Q: The target is an ACT domain-containing protein from unclassified Roseburia, possibly just one domain of it.

Target sequence: MAKTNHVICIAVPNQPAGLDKALAVIEENNISIEYMYSLNYIIGNKALMVLRLKSDEMERAKIAELLCENEIVMVTQSDINKL

Starting antibody Fv, each chain numbered sequentially: VH: QVQLQESGPGLVKPSETLSLTCTVSGGDNYLFLYSFGWIRQPPGKGLEWIGSILQGRFTYYNPSLKSRVTISVDTSKNQFSLKMNSMTAADTAVYYCARKGYYYDPSYSSNKGYYFEYWGQGTLVTVSS VL: QSALTQPPSVSGAPGQRVAISCTGSSANIGAGYYVHWYQQLPRTAPKLLIYGGNKRPSGVPDRFSGSQSGTSASLVITGLQPEDEADYFCQSSDYRNRLWVFGTGTKVTVL

A model of the two together, with the target as the first chain:
């Protein structure tokens, strides 16, 4: 594995174009998306998506902070279990 | 829709620690989905941002207050709290909690616009002997 | 860290135009962060008046307008009404929205 583990789960608005903001933030920061898929799971009117990200320049913790600063909700298994 | 309610003591003695709690209710306002802040206003004076917590994960504090402020969450109660140590008379103020809004303009490469969209009613904290 | 600078007060007669300046720095407004404005009526919590530099939330009359350029922003009230008598605060952020700063506040008096 030449890159660090960048598989994340995010919650996006469950509506048309609900993913657009997350994609824009990711692309503006030169982060590539290798693949993504829906979990078909809704929480708080948000749809859960899994993304595999690739960035040689940015650590996982920095990516998480960037996403949260832009109101992109990151969801962990612990968050799901608390529901 | 979203409701924020500050709670805590209205009177604090000098040198003691203030502890306030904001209870968030209404709809899908889970703490891990949104970002929140604490703001205060001394009587007859302006607004001062104390600190923020983003999705229950990242906290940022006003540098002038950072050494004595802690913001924490209780996700099971959908509450977030403010602790402020070493209170003095200068800390007498109305304390507000608020939920952050967001504005993004894709035509403006570095521009992010965050504001406080929903506010609690505020709670007066008096620091007195 | 310094607040955004506003004049302490401005005044005008009903129907007149008043403007409130908000001066920041290269770290906030000058770095492209939007300015937002709040109206605070006596004994109430602040209420969002302008966001994203120039946008009005639903219910805010179009006599309120905002603009920003360089390191400064402005809130303009045209057709000043008695109910506009309040305190007004600008607000911005910096460092990837990690820090929030408010303006010093302006009391608008309707003569």
């Amino acid at each position: 594995m030449a890159k660090t583990n960048h598989v994340i789960c995010i919650a996006v608005p469950n509506q048309p174009a609900g993913l657009d903001k997350a994609l824009a933030v990711i692309e503006e920061n030169n982060i590539s998306i290798e693949y993504m898929y829906s979990l078909n799971y809704i929480i708080g009117n948000k749809a859960l998506m899994v993304l595999r990200l690739k960035s040689d320049e940015m650590e996982r913790a920095k990516i998480a902070e960037l996403l949260c600063e832009n109101e992109i909700v990151m969801v962990t298994q612990s968050d799901i279990n608390k529901l | 829709q979203v409701q924020l309610q500050e709670s805590g003591p209205g009177l604090v003695k000098p040198s003691e620690t203030l502890s306030l709690t904001c209870t968030v209710s209404g709809g899908d306002n889970y703490l891990f989905l949104y970002s929140f802040g604490w703001i205060r206003q001394p009587p007859g004076k302006g607004l001062e941002w104390i600190g923020s917590i983003l999705q229950g994960r990242f906290t940022y504090y006003n540098p002038s207050l950072k050494s004595r402020v802690t913001i924490s969450v209780d996700t099971s109660k959908n509450q977030f709290s403010l602790k402020m140590n070493s209170m003095t008379a200068a800390d007498t103020a109305v304390y507000y909690c608020a939920r952050k809004g967001y504005y993004y303009d894709p035509s403006y490469s570095s521009n992010k616009g965050y504001y406080f969209e929903y506010w609690g009613q505020g709670t007066l904290v008096t620091v007195s002997s | 860290q310094s607040a955004l600078t506003q004049p302490p007060s401005v005044s005008g007669a009903p129907g007149q135009r008043v403007a409130i300046s908000c001066t920041g720095s290269s770290a906030n407004i000058g770095a492209g962060y939007y300015v937002h404005w709040y109206q605070q009526l006596p004994r109430t919590a602040p209420k969002l008046l302008i966001y994203g530099g120039n946008k009005r939330p639903s219910g805010v009359p179009d006599r309120f307008s905002g603009s920003q350029s360089g390191t400064s922003a402005s809130l303009v009230i045209t057709g000043l009404q008695p109910e506009d008598e309040a305190d007004y605060f600008c607000q911005s952020s910096d460092y990837r929205n990690r820090l929030w700063v408010f303006g010093t506040g302006t009391k608008v008096t309707v003569l």

A: All structures and binding outcomes here are computed, and none is measured.

Q: In H:Y103N/H:K112R/H:Y114W, with H: and L: marking antibody chains and target residues unprefixed, only H:Tyr114 has steady contacts, packing on Asn70 and Glu71 and hydrogen-bonding to the Asn70 backbone. Is affinity likely to rise or fall?

A: Neither; predicted affinity holds, and the starting design stays. H:Trp114 packs on Glu71 but loses Asn70, perhaps offset by new packing elsewhere on Val75 and Pro13.

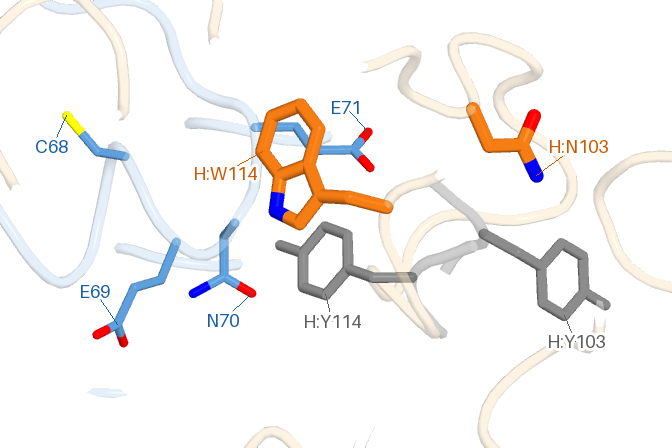
H:Y114W and H:Y103N near Asn70 and Glu71, with old side chains gray, new ones orange and target residues blue. These views use one predicted model apiece and draw its polar contacts as dashes; the discussion ignores those that don't recur across predictions.

Q: H:Q55W/H:Y104K replaces a glutamine that packs on Cys68 and Val73 and hydrogen-bonds to the Ile72 backbone, plus a tyrosine without steady contacts. Is it worth synthesizing for tighter binding?

A: No, it is predicted to bind worse. No reliable pose emerges. Tryptophan may be too bulky here, though the lysine could also be responsible.

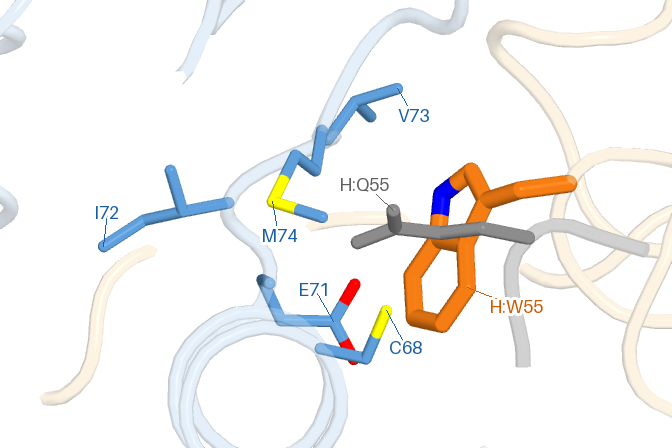
H:Q55W beside Cys68, Ile72 and Val73.

Q: H:Y114R/L:R98Y gives up the tyrosine's Asn70 and Glu71 contacts and the arginine's salt bridges to Glu65 and Glu69. Does it help or hurt?

A: Neither, by prediction. H:Arg114 only grazes Glu69 and Glu71, and L:Tyr98 finds no lasting partner. The lost salt bridges may be worth little, as is common near water.

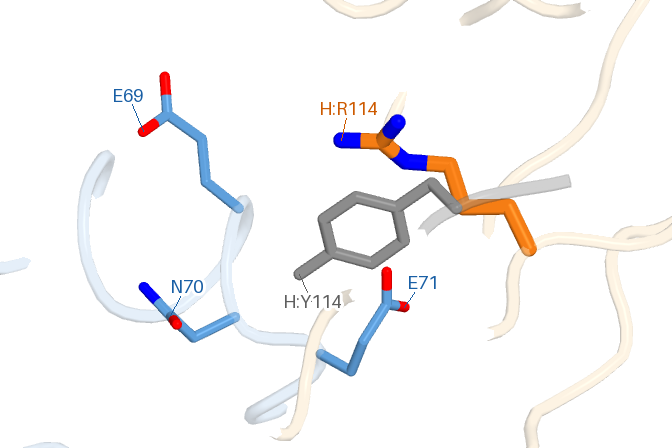
H:Y114R near Glu69, Asn70 and Glu71.

Q: H:Q55N/H:G113S/H:Y114W shortens the glutamine on Cys68, Ile72 and Val73, replaces a noncontacting glycine and enlarges the tyrosine on Asn70 and Glu71. Does affinity rise or fall?

A: It is predicted to rise, making this the best design so far. H:Asn55 packs on Val73, H:Trp114 on Glu69 and Glu71, and the H:Leu33 backbone gains a hydrogen bond to Lys46. The binder may seat better overall, but no single mutation can take the credit.

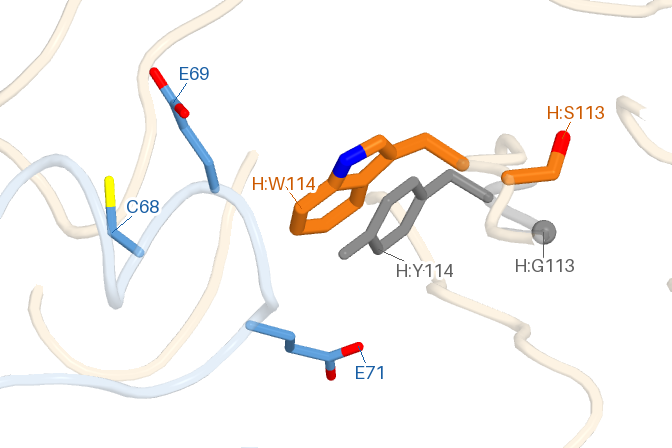
H:Y114W and H:G113S near Glu69 and Glu71, with the old binder overlaid on the new pose.

Q: On that design, H:Y34H/H:Y60G/H:G101H removes hydrogen bonds from H:Tyr34 to the Asn45 backbone and from H:Tyr60 to Glu65 and Glu69; the glycine has no steady partner. Is it worth making?

A: No, predicted binding is far worse. The pose becomes uncertain, possibly because two anchors go at once or because histidine crowds the glycine's place.

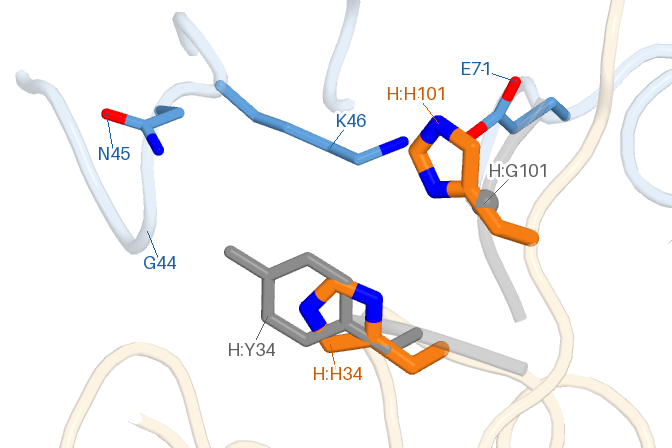
H:Y34H and H:G101H with Gly44, Asn45, Lys46 and Glu71.

Q: In H:F32Y/H:R57Q, the phenylalanine packs on Asp79 and the arginine brushes Ala64 and Met74. Help or hurt?

A: It hurts in the prediction. Both replacements keep those contacts, so the cause is unclear. Losing a positive charge near an acidic surface might matter.

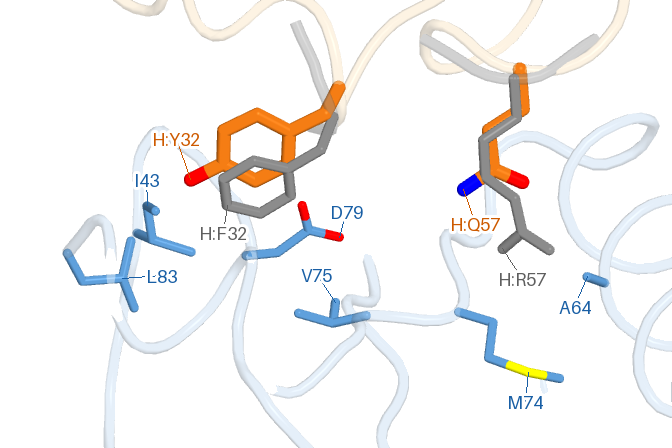
H:F32Y and H:R57Q with Ala64, Met74 and Asp79.

Q: H:Y30I/H:S109G replaces a tyrosine resting on Ile43 and Leu83 and a serine without steady contacts. Is affinity gained or lost?

A: A loss is predicted. H:Ile30 merely grazes Gly44, and the H:Leu33 bond to Lys46 disappears. Isoleucine probably cannot span the hydrophobic patch as a ring does, and glycine may loosen CDR-H3.

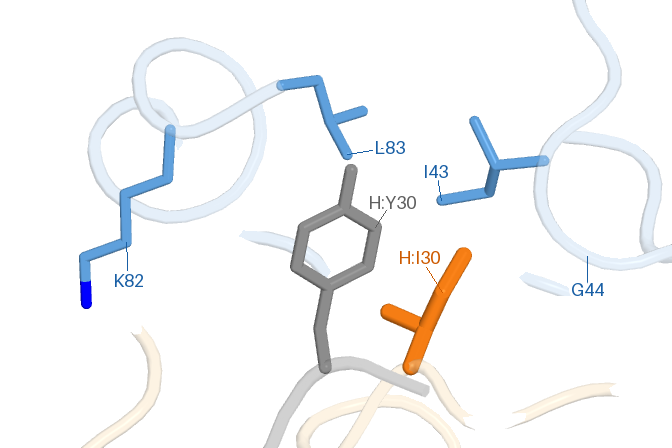
H:Y30I near Ile43, Gly44 and Leu83.

Q: H:Y102E/H:Y103N/H:Y104F changes three tyrosines. H:Tyr102 hydrogen-bonds to Asn70 and packs on it and Glu71, H:Tyr103 has no steady partner, and H:Tyr104 contacts Lys21 and the Ala17 backbone. Is it worth synthesizing?

A: Yes, tighter binding is predicted, and it becomes the best design so far. H:Glu102 forms a salt bridge with Lys46, the H:Asn103 backbone hydrogen-bonds to Lys21 and Glu71, and H:Phe104 packs on Pro13, Gln15 and Glu71. H:Lys100 also pairs with Glu71. Better charge matching and a relocated ring plausibly work together.

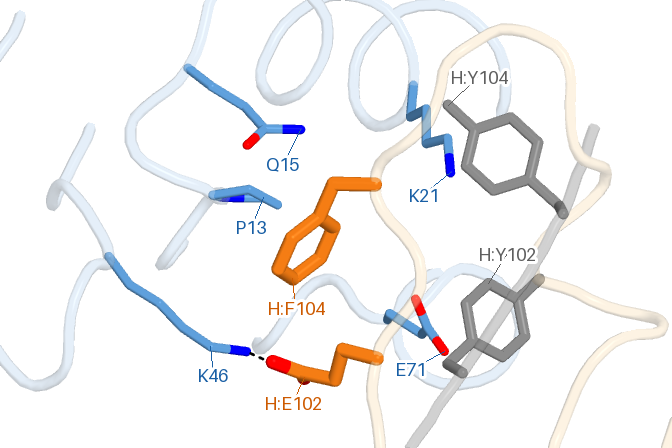
H:Y104F and H:Y102E with Pro13, Gln15 and Lys46, the old binder overlaid on the new pose.

Q: Does H:N55V/H:F104L/H:D105V help or hurt? The asparagine touches Val73, the phenylalanine touches Pro13, Gln15 and Glu71, and the aspartate has no steady contact.

A: It is predicted to hurt badly. H:Val55 packs on Cys68 and Val73, and H:Leu104 on Pro13 and Lys21, but CDR-H1 loses hydrogen bonds to Gly44 and Lys46. The aliphatic side chains may seat the binder less well.

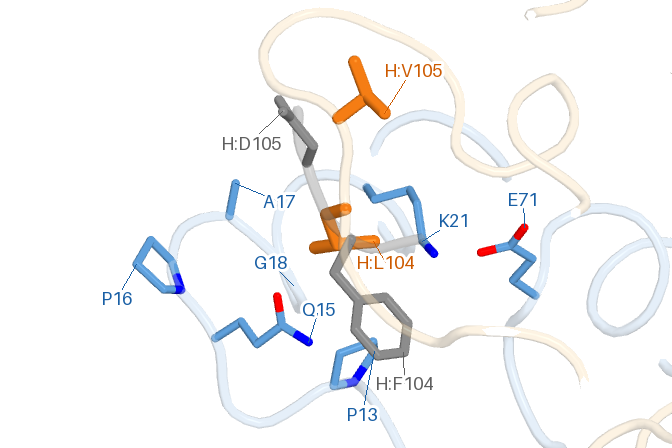
H:F104L and H:D105V near Pro13, Gln15 and Lys21.

Q: H:Y30N/H:Y34I/H:K100I replaces the ring on Ile43 and Leu83, the ring contacting Gly44 and Lys46, and the lysine paired with Glu71. Which way does affinity go?

A: Sharply down, by prediction. No dependable pose remains, perhaps because two aromatic contacts and a salt bridge are removed together.

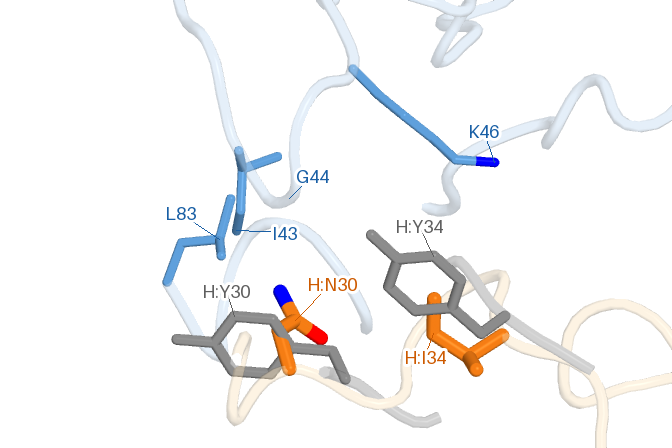
H:Y30N and H:Y34I by Ile43, Lys46 and Leu83, with the mutant overlaid on the earlier pose.

Q: In H:D28M/H:R57Y/L:R96K, the aspartate packs on Ile43 and hydrogen-bonds to the Gly44 backbone, H:Arg57 bonds to the Met74 backbone, and L:Arg96 pairs with Glu69. Is it worth making?

A: No, much weaker binding is expected. H:Met28 keeps only the Ile43 packing, the other two lose steady contact, and H:Glu102 comes close to the like-charged Glu71. Lost polar links and repulsion probably add up.

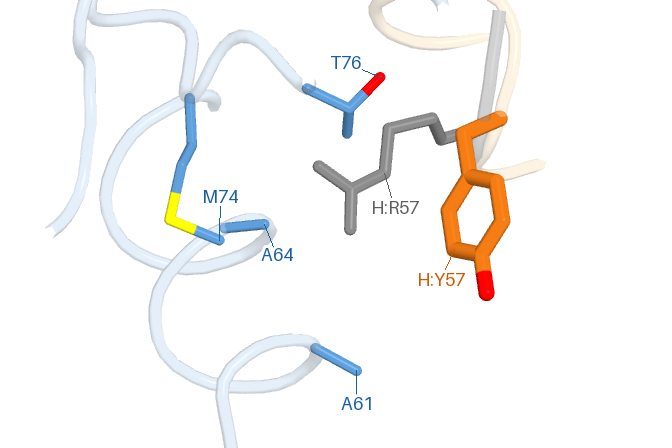
H:R57Y near Ala64 and Met74.

Q: H:L54F/H:N111Q enlarges a leucine on Cys68 and an asparagine skimming Glu69 and Asn70. Help or hurt?

A: It is predicted to help and is now the best design so far. H:Phe54 covers Cys68, Glu71, Ile72 and Val73, while H:Gln111 makes only glancing contacts. H:Asn55 gains a hydrogen bond to the Met74 backbone, and L:Tyr95 one to the Glu69 backbone. The ring filling a largely hydrophobic patch is a plausible cause, though it is not tested alone.

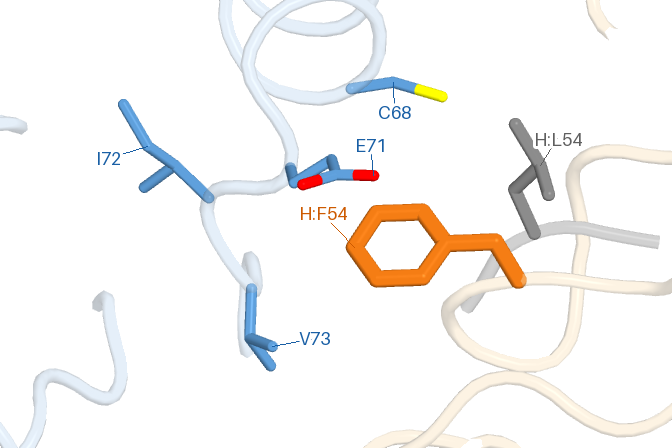
H:L54F against Cys68, Glu71, Ile72 and Val73.

Q: In H:Y30H/H:Y34F/H:W114Y, H:Tyr30 packs on Ile43 and Leu83, H:Tyr34 now just brushes Gly44 and Lys46, and H:Trp114 hydrogen-bonds to Glu71. Is affinity gained or lost?

A: Predicted affinity holds, so the best design so far stays. H:His30 and H:Phe34 preserve the old contacts, while H:Tyr114 only grazes Glu71. Keeping a ring at each position may be enough.

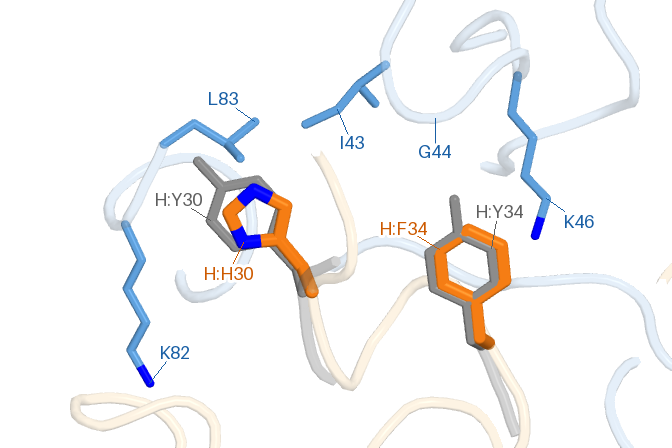
H:Y30H and H:Y34F with Ile43, Gly44, Lys46 and Leu83.

Q: H:F54S/H:E102Y/H:F104Y changes the ring on Cys68 and Glu71 to Val73, the glutamate paired with Lys46, and the residue contacting Pro13 and Gln15. Is it worth synthesizing?

A: No, the prediction is weaker binding. The pose shifts, H:Ser54 hardly reaches Cys68, H:Tyr102 returns to Asn70 and Glu71, and H:Tyr104 to Ala17 and Lys21. Giving up both the hydrophobic cover and the salt bridge is the likely cost.

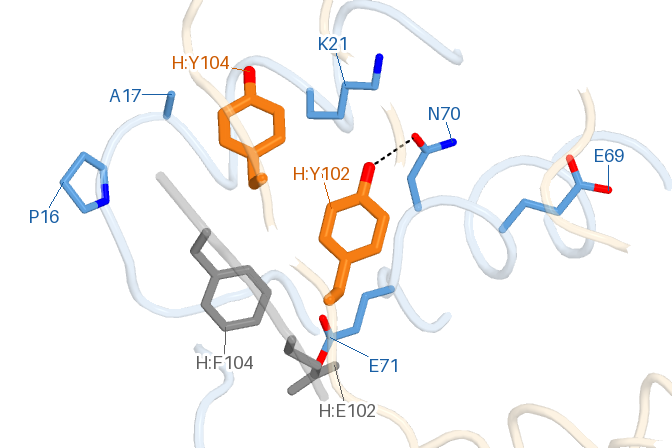
H:F104Y and H:E102Y near Ala17, Lys21, Asn70 and Glu71, with the old binder overlaid on the new pose.

Q: Neither residue changed in H:G56P/H:K112R touches the target steadily. Does it help or hurt?

A: It hurts greatly in the prediction. The replacements also lack steady contacts, but the pose moves and H:Phe54 loses Glu71 and Ile72. Since H:K112R appears in an earlier neutral mutant, proline distorting CDR-H2 is the likelier cause.

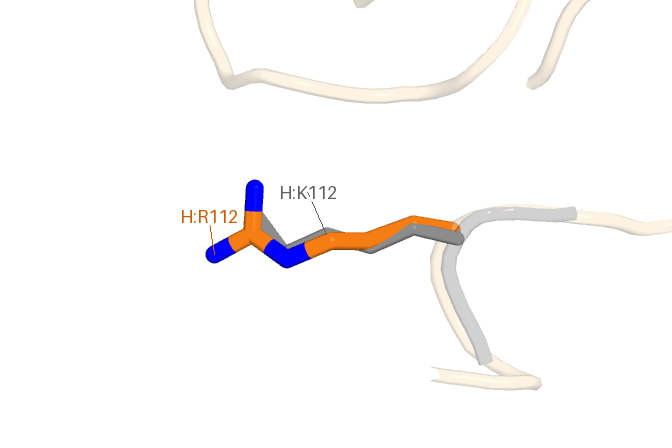
H:K112R with the old binder overlaid on the new pose and no target residue near enough to draw.

Q: In H:L33Y/H:F54H, the leucine packs on Ile43 and bonds to Lys46 through its backbone, and the phenylalanine covers Cys68 and Glu71 to Val73. Does affinity rise or fall?

A: A large fall is predicted. H:Tyr33 contacts Ala11, Ile43 and Lys46, but H:His54 keeps only Cys68, and the bonds to the Met74 and Glu69 backbones vanish. The smaller, polar ring probably suits this patch poorly, though the tyrosine may contribute.

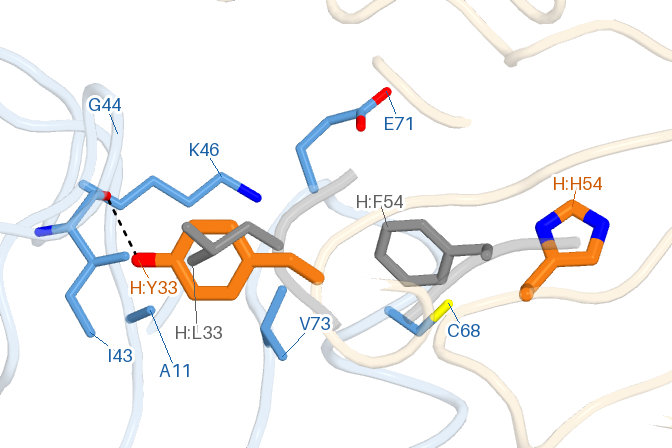
H:L33Y and H:F54H with Ala11, Ile43, Lys46 and Cys68.

Q: Which design is best overall?

A: The one combining H:Q55N/H:G113S/H:Y114W, H:Y102E/H:Y103N/H:Y104F and H:L54F/H:N111Q. It has a confidently modelled interface and is predicted to bind far better than the start.

Final sequence: VH: QVQLQESGPGLVKPSETLSLTCTVSGGDNYLFLYSFGWIRQPPGKGLEWIGSIFNGRFTYYNPSLKSRVTISVDTSKNQFSLKMNSMTAADTAVYYCARKGENFDPSYSSQKSWYFEYWGQGTLVTVSS VL: QSALTQPPSVSGAPGQRVAISCTGSSANIGAGYYVHWYQQLPRTAPKLLIYGGNKRPSGVPDRFSGSQSGTSASLVITGLQPEDEADYFCQSSDYRNRLWVFGTGTKVTVL

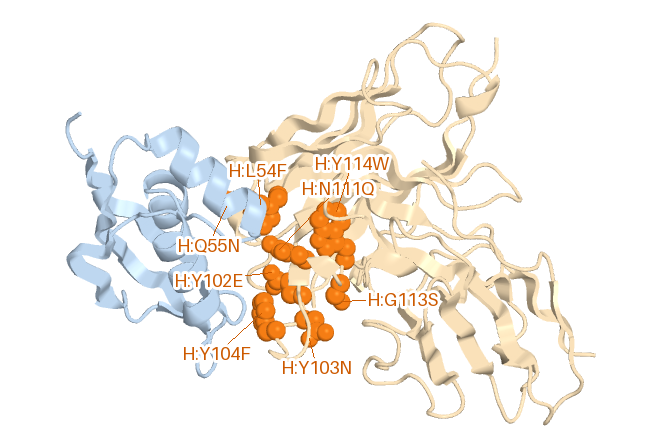
The whole final complex, with the target pale blue, the binder pale orange and side chains that differ from the start as orange spheres.

Q: What does this target want from a binder?

A: The predictions favor hydrophobic rings on several patches: H:Phe54 over Cys68, Ile72 and Val73, H:Phe104 on Pro13, H:Phe32 on Val75 and Leu83, and tyrosine or histidine at H:30 on Ile43 and Leu83. They also favor polar partners around these: H:Glu102 for Lys46, which the H:Leu33 backbone binds too, H:Asn55 for the Met74 backbone, and hydrogen-bond donors such as H:Ser110, H:Trp114 and L:Tyr95 for Glu71 and the Glu69 backbone. Positions H:34 and H:114 tolerate some aromatic swaps.

They disfavor serine or histidine at H:54, tryptophan or valine at H:55, proline at H:56, replacing H:Arg57, and removing the rings at H:30, H:34 or H:104. Every mutant carries several mutations, so each of these preferences remains an inference.